Substitutions in a nanobody against a bacterial RidA family protein

A binder that settles on the helices of this bacterial RidA family protein faces a mixed chemical problem. Acidic and basic side chains lie close together, with leucine, valine and alanine between them, so it has to cover nonpolar surface while accommodating charges of both signs. All structures and binding outcomes described here came from computation, and none was measured.

Target sequence: MADKTSINPFNWHFADDQGVLVTAPSSWLFVSGQTAMSDDGEPQHPGDLRAQVELTLANVHRVLEAAGMTLSDVVQLNTHVTDVAAFQAGAGEVLDRAFAAASVSPPGVLSQVSALGHPDLLVEIDAIAVR

Starting nanobody, 118 residues: QVQLVQSGGGLVQAGGSLRLSCAASVRNFSDYYMGWYRQAPGKQRELVADIWPLGLKLYADSGKGRFTISRDNAKNTVYLQMNRLKPEDTAVYYCHAYRRGENIEEAWGQGTQVTVSS

Folding the sequences together gives this model.
Amino acid sequence: MADKTSINPFNWHFADDQGVLVTAPSSWLFVSGQTAMSDDGEPQHPGDLRAQVELTLANVHRVLEAAGMTLSDVVQLNTHVTDVAAFQAGAGEVLDRAFAAASVSPPGVLSQVSALGHPDLLVEIDAIAVR
Amino acid sequence: QVQLVQSGGGLVQAGGSLRLSCAASVRNFSDYYMGWYRQAPGKQRELVADIWPLGLKLYADSGKGRFTISRDNAKNTVYLQMNRLKPEDTAVYYCHAYRRGENIEEAWGQGTQVTVSS
């Protein structure tokens, strides 16, 4: 497994590390942006950002598992939402809970976008994992 | 008001199995994040397993591959199946419930001793 070191020359008191240094990785996984879609490609949980974050992360987790990886292998996580204020009001704690359980604090961005691939989608998450 | 009642602990020989149960007295049980934590003597309480409203299951490394969390929403009950137990699994195990509604609803069970003899 790769050696991963949290890099925090300063602290903004967010859950995310400022950086993660990876040494000697053997495998890289680039996780395509996941959304709150069923296996049939149907948007789920319209209007429910928390449920959409849960399903989106479950889809990220399924891609990780298919590659023989787990959330603890994630070294970057990018979150794209249609409403940052709604995300920060509570739905974001879903991600905090998952990565606390995995004992990692992957760096990444939170950004607000005008639209995602379907008008019912509220969140999209991509990730990079290494082993 | 969330009330959690645990059962199923005890003494078991290394390599054995135990099943922990936690019954919740709540409405909307399916909306709760349910988890199992443990605390060994002289250690901080640590997460063992978590199960989310939509069914995602997350495991700490210490029990991964040996422990399985599950829930029965009809019985308002969460379970921890612990297999291939080791002496280092000896701890008090706590059920945890969490829900973010208008207010945070959070509770801990009373604790169940698990002792694994060598």

Residues are numbered sequentially along each chain, with no antibody numbering scheme. In the starting model, the binder's CDR2 lay across the target's Glu54, Leu57 and Ala98, and its Asp50 formed a salt bridge with the target's Arg97. Tyr33 of CDR1 reached the target's Glu54 and Arg97, while CDR3 met the target's Glu93. Each round was made from the best design so far and compared with it.

Round 1 changed the binder's leucine 54 to threonine. This CDR2 leucine had rested against the target's His45, Ala51 and Glu54. The variant scored far below the starting design and was dropped. No reliable bound arrangement emerged, so new contacts could not be read. Threonine is shorter, polar and branched next to the backbone, and probably could not cover the same patch.

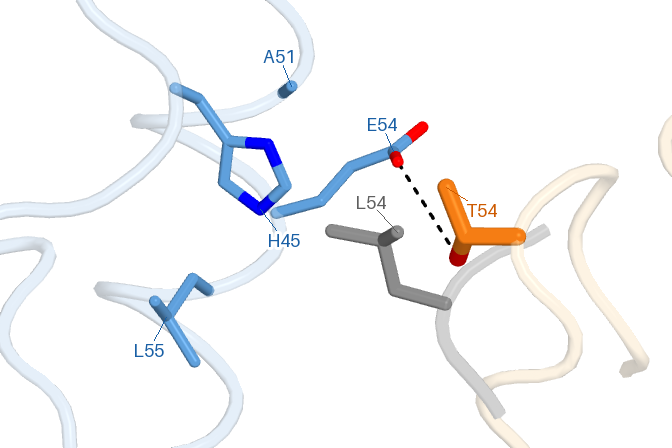
Leucine 54 to threonine beside the target's His45, Ala51 and Glu54, with the old side chain in gray, the new one in orange and target residues in blue. Here and below, any dashes link polar atoms that lie close in one sampled model; the text counts only contacts that most of the models share.

Round 2 changed arginine 100 to tyrosine in CDR3. The arginine had formed a salt bridge with the target's Glu93 and touched its Gly90, but also lay against the target's like-charged Arg50. The variant outperformed the start by a wide margin in silico and became the best design so far. Tyr100 packed against the target's Arg50, Glu93, Val94 and Arg97 and hydrogen-bonded to Arg97. A neutral ring between the target's arginines plausibly relieved repulsion and added packing, outweighing the loss of the salt bridge and of the hydrogen bond from the binder's Tyr98 to Glu93.

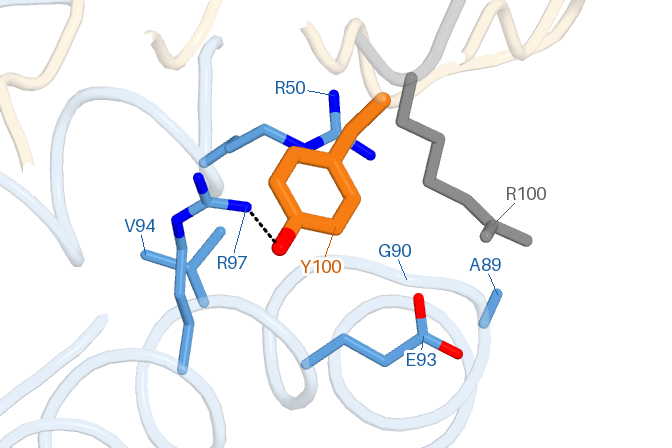
Arginine 100 to tyrosine among the target's Arg50, Glu93, Val94 and Arg97.

In round 3 the substitution was leucine 54 to alanine. The leucine still touched the target's His45, Ala51 and Glu54, and now also made a backbone hydrogen bond to Glu54. The change was predicted to be severely damaging and was discarded. The model found no dependable placement for the binder, suggesting that a methyl group was too small to replace leucine's packing.

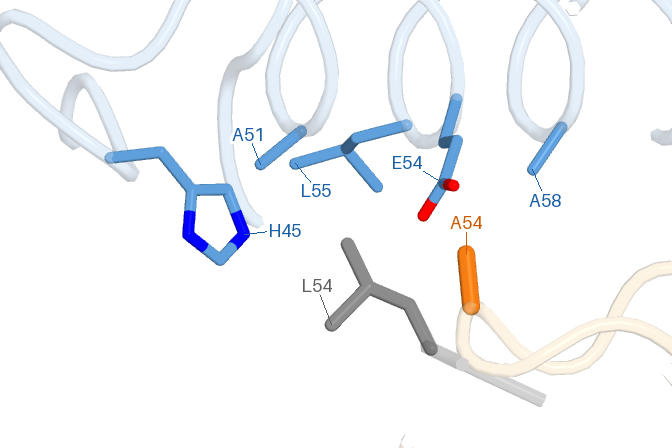
Leucine 54 to alanine near the target's His45, Ala51 and Glu54.

Round 4 combined leucine 54 to isoleucine with tyrosine 59 to phenylalanine, both in CDR2. The leucine had the same partners as before, whereas the tyrosine only grazed the target's Ala101. The pair underperformed in silico and was not kept. Ile54 touched only the target's Glu54, and Phe59 remained peripheral. The binder's Leu56 lost the target's Leu57 and Ala58, and the binder's Lys64 came near the target's like-charged Arg131. Isoleucine's different branching may have shifted the loop, although neither substitution was tested alone.

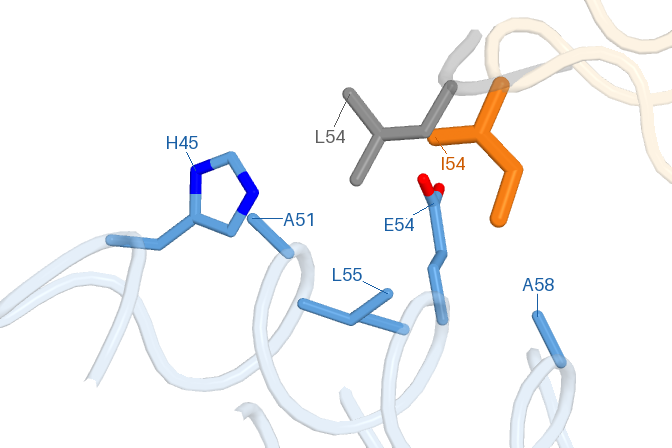
Leucine 54 to isoleucine with the target's His45, Ala51 and Glu54.

Round 5 took aspartate 50 to glutamate, at the CDR2 position that formed the salt bridge with the target's Arg97. The result scored far below the best design so far and was set aside. It gave no trustworthy model of the complex. Since the charge was unchanged, the likely problem was geometry, with the extra methylene carrying the carboxylate out of position.

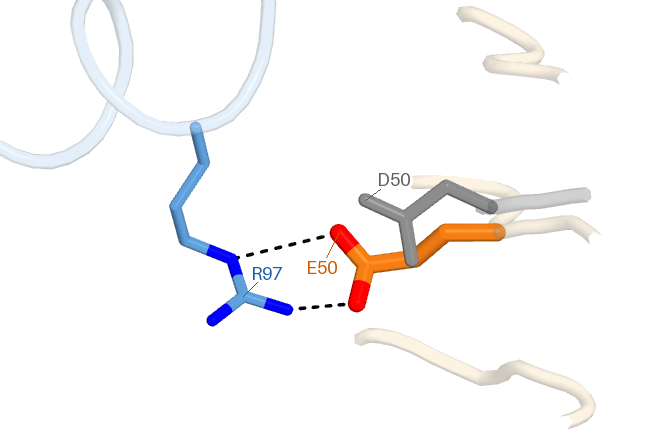
Aspartate 50 to glutamate next to the target's Arg97.

For round 6, the change was tyrosine 100 to valine. The binder's ring had lain against the target's Arg50, Glu93, Val94 and Arg97, with a hydrogen bond to the last. The variant underperformed badly in silico, and tyrosine stayed. No binding position could be assigned with confidence. Valine presumably lacked both the reach and the polar tip to engage these charged neighbours.

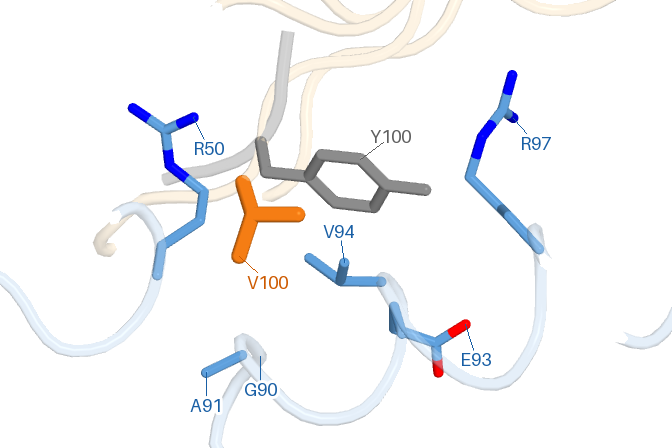
Tyrosine 100 to valine amid the target's Arg50, Glu93, Val94 and Arg97.

Round 7 changed tryptophan 52 to tyrosine. At the centre of the CDR2 contact, the tryptophan had touched the target's Glu54, Leu57, Val94, Arg97 and Ala98. This substitution was predicted to be advantageous and was carried forward alongside Tyr100. Tyr52 kept the packing with the target's Glu54, Val94 and Arg97 and hydrogen-bonded to the backbone of its Ala98. The binder's Leu56 gained packing and a backbone hydrogen bond with the target's Glu54, and the binder's Leu58 reached the target's His61, though Tyr33 and Tyr100 lost touch with the target's Val94. A smaller side chain may have let the loop settle more closely.

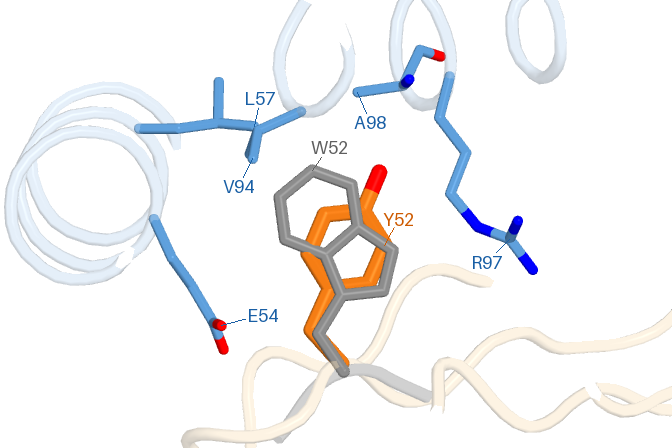
Tryptophan 52 to tyrosine against the target's Glu54, Leu57, Val94, Arg97 and Ala98.

Round 8 tried histidine 96 to asparagine, at a CDR3 position that only brushed the target's Arg97. The substitution was predicted to be tolerated, scoring about level, and the best design so far kept its histidine. Asn96 made the same marginal contact, which suggests that neither side chain contributed much.

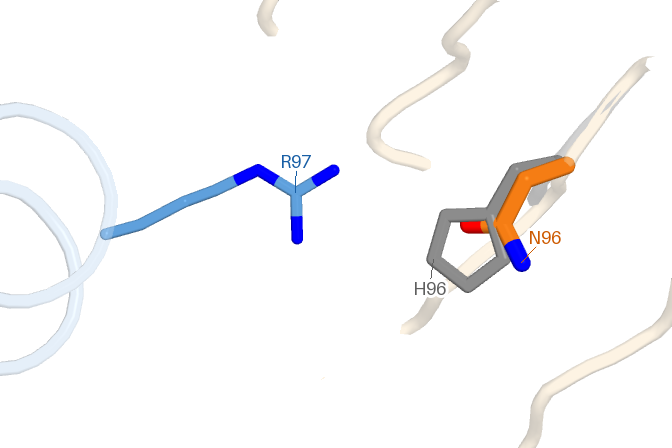
Histidine 96 to asparagine near the target's Arg97.

Round 9 changed leucine 54 to methionine, again at the patch formed by the target's His45, Ala51 and Glu54. The variant scored below the best design so far and was dropped. Met54 preserved all of leucine's contacts, but the binder's Gly55 and Leu56 lost their backbone hydrogen bonds to the target's Glu54, and Leu56 stopped packing against it. Leucine's shape therefore seemed to help position the neighbouring backbone as well as cover the patch.

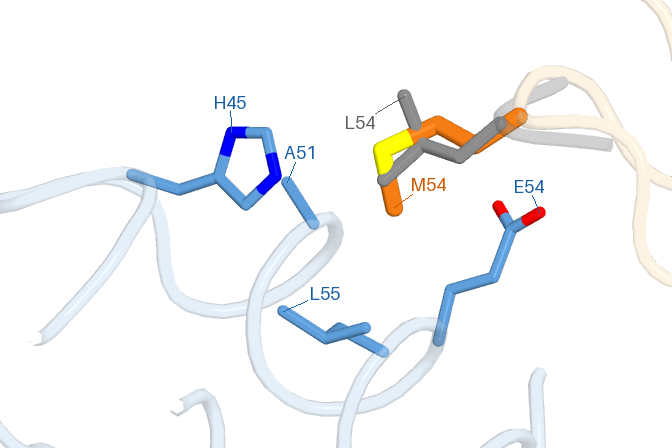
Leucine 54 to methionine beside the target's His45, Ala51 and Glu54.

Round 10 paired leucine 58 to tryptophan with tyrosine 100 to phenylalanine. The CDR2 leucine had contacted the target's His61, Leu71 and Ala98, and the tyrosine its Arg50, Glu93 and Arg97. Together the substitutions were predicted to be highly damaging, and neither was retained. The bound arrangement was too uncertain to interpret. Tryptophan could have crowded its site, or the tyrosine hydroxyl could have been missed, but the two effects could not be separated.

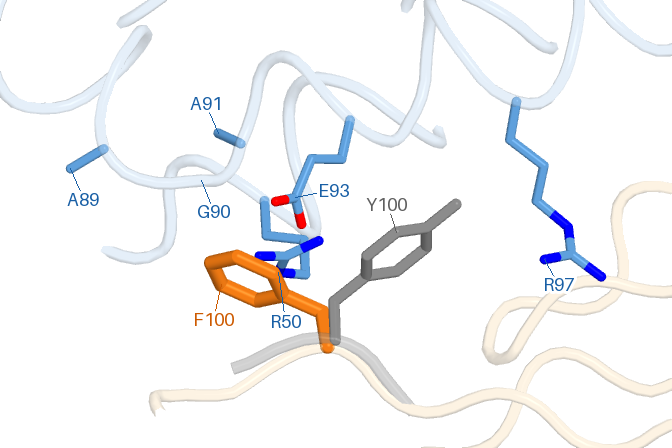
Tyrosine 100 to phenylalanine, overlaid on the earlier design's pose, with the target's Arg50, Glu93 and Arg97.

Round 11 made the substitutions tyrosine 33 to glutamine and tyrosine 98 to asparagine. By this stage the binder's Tyr33 packed against the target's Arg97, while its Tyr98 scarcely reached that residue. The pair scored far below the best design so far and was discarded. Asn98 now touched Arg97, but Gln33 hardly did, and the binder lost both the Asp50 salt bridge and the Tyr52 packing with that arginine. Removing the two rings apparently disturbed the arrangement around it.

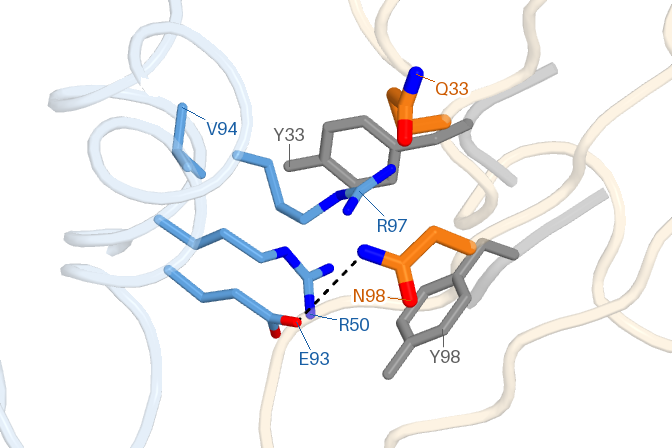
Tyrosine 33 to glutamine and tyrosine 98 to asparagine around the target's Glu93, Val94 and Arg97.

Round 12 combined tyrosine 33 to glutamine with tyrosine 98 to methionine, starting from the same firm and faint contacts, respectively, with the target's Arg97. This variant also underperformed heavily in silico and was dropped. Met98 packed against Arg97, Gln33 had no consistent partner, and the binder's Tyr52 lost Arg97 and its hydrogen bond to the backbone of the target's Ala98. The shared glutamine was a natural suspect, but both rounds also removed Tyr98, so the cause remained open.

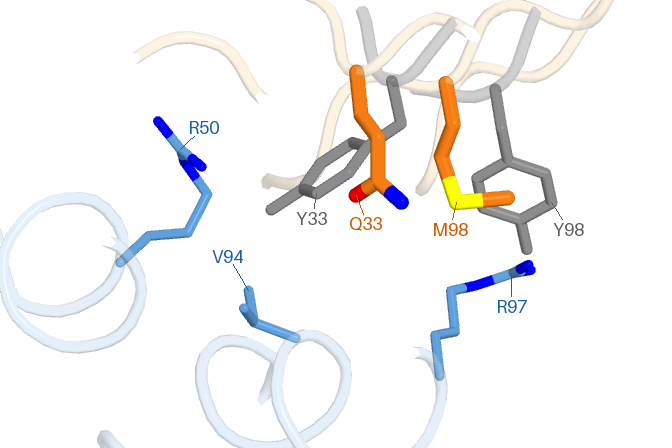
Tyrosine 33 to glutamine and tyrosine 98 to methionine near the target's Arg50, Val94 and Arg97.

Round 13 joined leucine 56 to phenylalanine with tyrosine 100 to arginine, the starting residue there. The CDR2 leucine had touched the target's Glu54, Leu57 and Ala58, with a backbone hydrogen bond to Glu54, and the tyrosine had touched the target's Arg50, Glu93 and Arg97. The combination outperformed the best design so far in silico and replaced it, with Tyr52 retained. Phe56 kept leucine's contacts and extended to the target's His61, which the binder's Leu58 gave up. Arg100 formed a salt bridge with the target's Glu93, now without the close approach to the target's Arg50, and the binder's Tyr98 again hydrogen-bonded to Glu93. That different setting may explain why arginine was acceptable here despite round 2, though neither substitution could be credited alone.

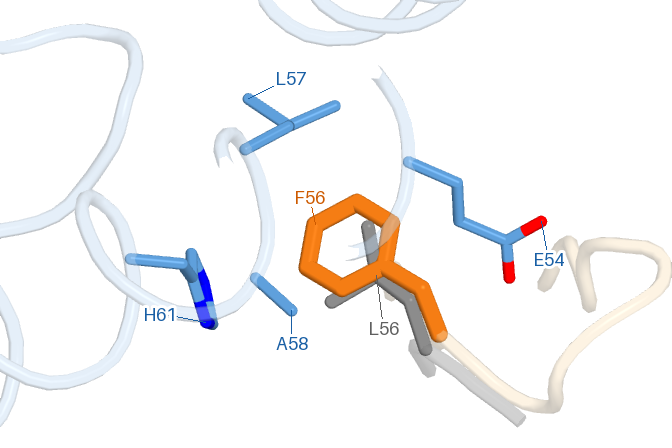
Leucine 56 to phenylalanine along the target's Glu54, Leu57, Ala58 and His61.

Round 14 changed tyrosine 52 to glycine and tyrosine 98 to arginine. The binder's Tyr52 had packed against the target's Glu54, Val94 and Arg97 and hydrogen-bonded to the backbone of Val94 and Ala98. Its Tyr98 had packed against and hydrogen-bonded to the target's Glu93. The pair was predicted to be very damaging and was not kept. No credible docking was obtained. Glycine probably left a central cavity, and another arginine may have been repelled by the target's own, but their shares were unknown.

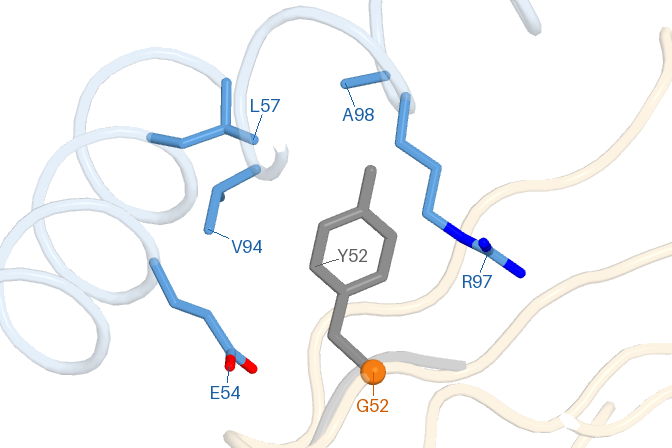
Tyrosine 52 to glycine, overlaid on the earlier design's pose, with the target's Glu54, Val94, Arg97 and Ala98.

Round 15 tested tyrosine 33 to tryptophan, where the binder's ring lay against the target's Arg97. The variant scored below the best design so far, so tyrosine remained. Trp33 kept that contact and added the target's Val94. The contacts did not explain the decline.

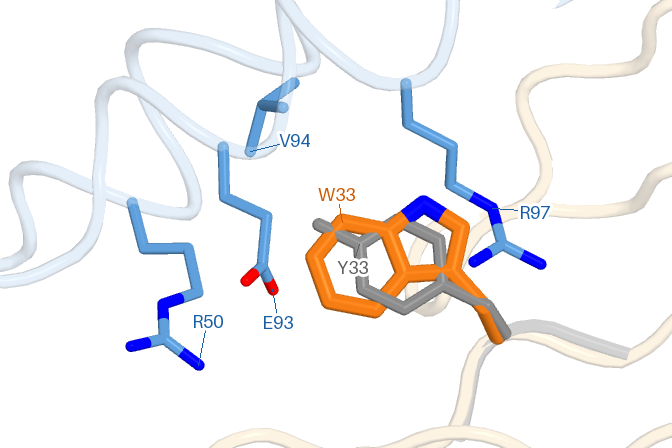
Tyrosine 33 to tryptophan beside the target's Val94 and Arg97.

In round 16 the substitution was tyrosine 52 to methionine. The tyrosine had packed against the target's Glu54, Val94 and Arg97 and hydrogen-bonded to the helix backbone. Methionine was predicted to be tolerated, with little change either way, and was not adopted. It touched only the target's Glu54 and Val94, while the binder's Tyr33 and Pro53 gained the target's Arg50, and Phe56 took over the target's Leu71 from Leu58. This repacking may have compensated, and the tyrosine's hydrogen bonds appeared dispensable.

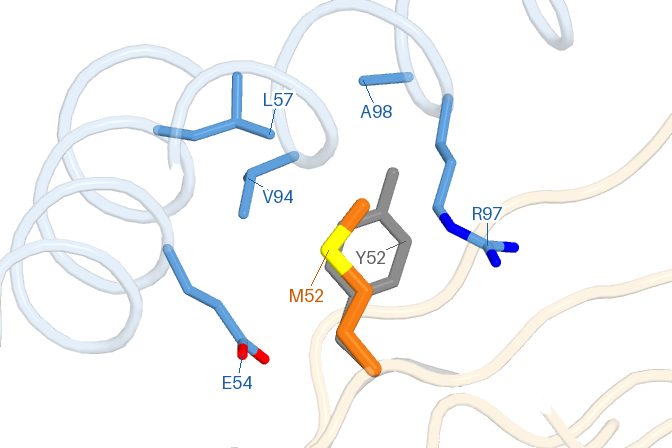
Tyrosine 52 to methionine among the target's Glu54, Val94, Arg97 and Ala98.

Round 17 changed tyrosine 33 to isoleucine, again at the contact with the target's Arg97. The variant underperformed by a large margin in silico and was discarded. Ile33 still touched Arg97, and the binder's Tyr37 gained a hydrogen bond to it, while Tyr52 lost its hydrogen bond to the backbone of the target's Val94. These shifts did not account for so large a drop, although tyrosine's flat ring may suit the arginine better than a branched chain does.

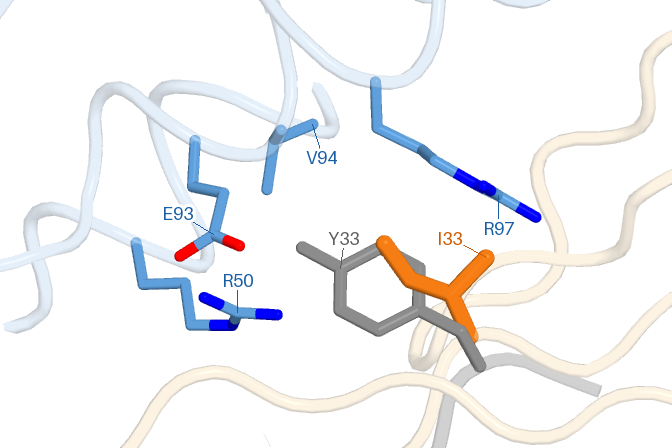
Tyrosine 33 to isoleucine next to the target's Val94 and Arg97.

The best design overall came from round 13. It scored far above the start and had a confidently predicted interface. With position 100 back to arginine, it differed from the start only by tryptophan 52 to tyrosine and leucine 56 to phenylalanine.

Final sequence: QVQLVQSGGGLVQAGGSLRLSCAASVRNFSDYYMGWYRQAPGKQRELVADIYPLGFKLYADSGKGRFTISRDNAKNTVYLQMNRLKPEDTAVYYCHAYRRGENIEEAWGQGTQVTVSS

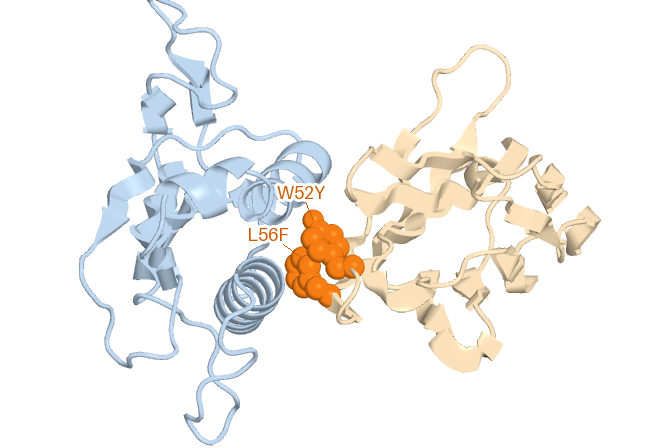
The whole final complex, with the target in pale blue, the binder in pale orange and the side chains that differ from the start as orange spheres.

The predictions favored an interface carried mainly by CDR2. They preferred leucine at binder position 54, against the target's His45 and Ala51, with the backbone of positions 54 to 56 hydrogen-bonded to the target's Glu54. Position 52 did best with tyrosine or methionine, both smaller than tryptophan, over the target's Val94. Phenylalanine at 56 and leucine at 58 covered the adjoining nonpolar surface in the best model. The target's Arg97 was best served by the binder's short Asp50 and the ring of Tyr33. In CDR3, the predictions favored a long side chain with a polar end at 100, either tyrosine or an arginine that met the target's Glu93 alongside Tyr98 and stayed clear of the target's Arg50. They argued against shrinking or reshaping the binder's Leu54, lengthening its Asp50, replacing its Tyr33 or putting valine at 100.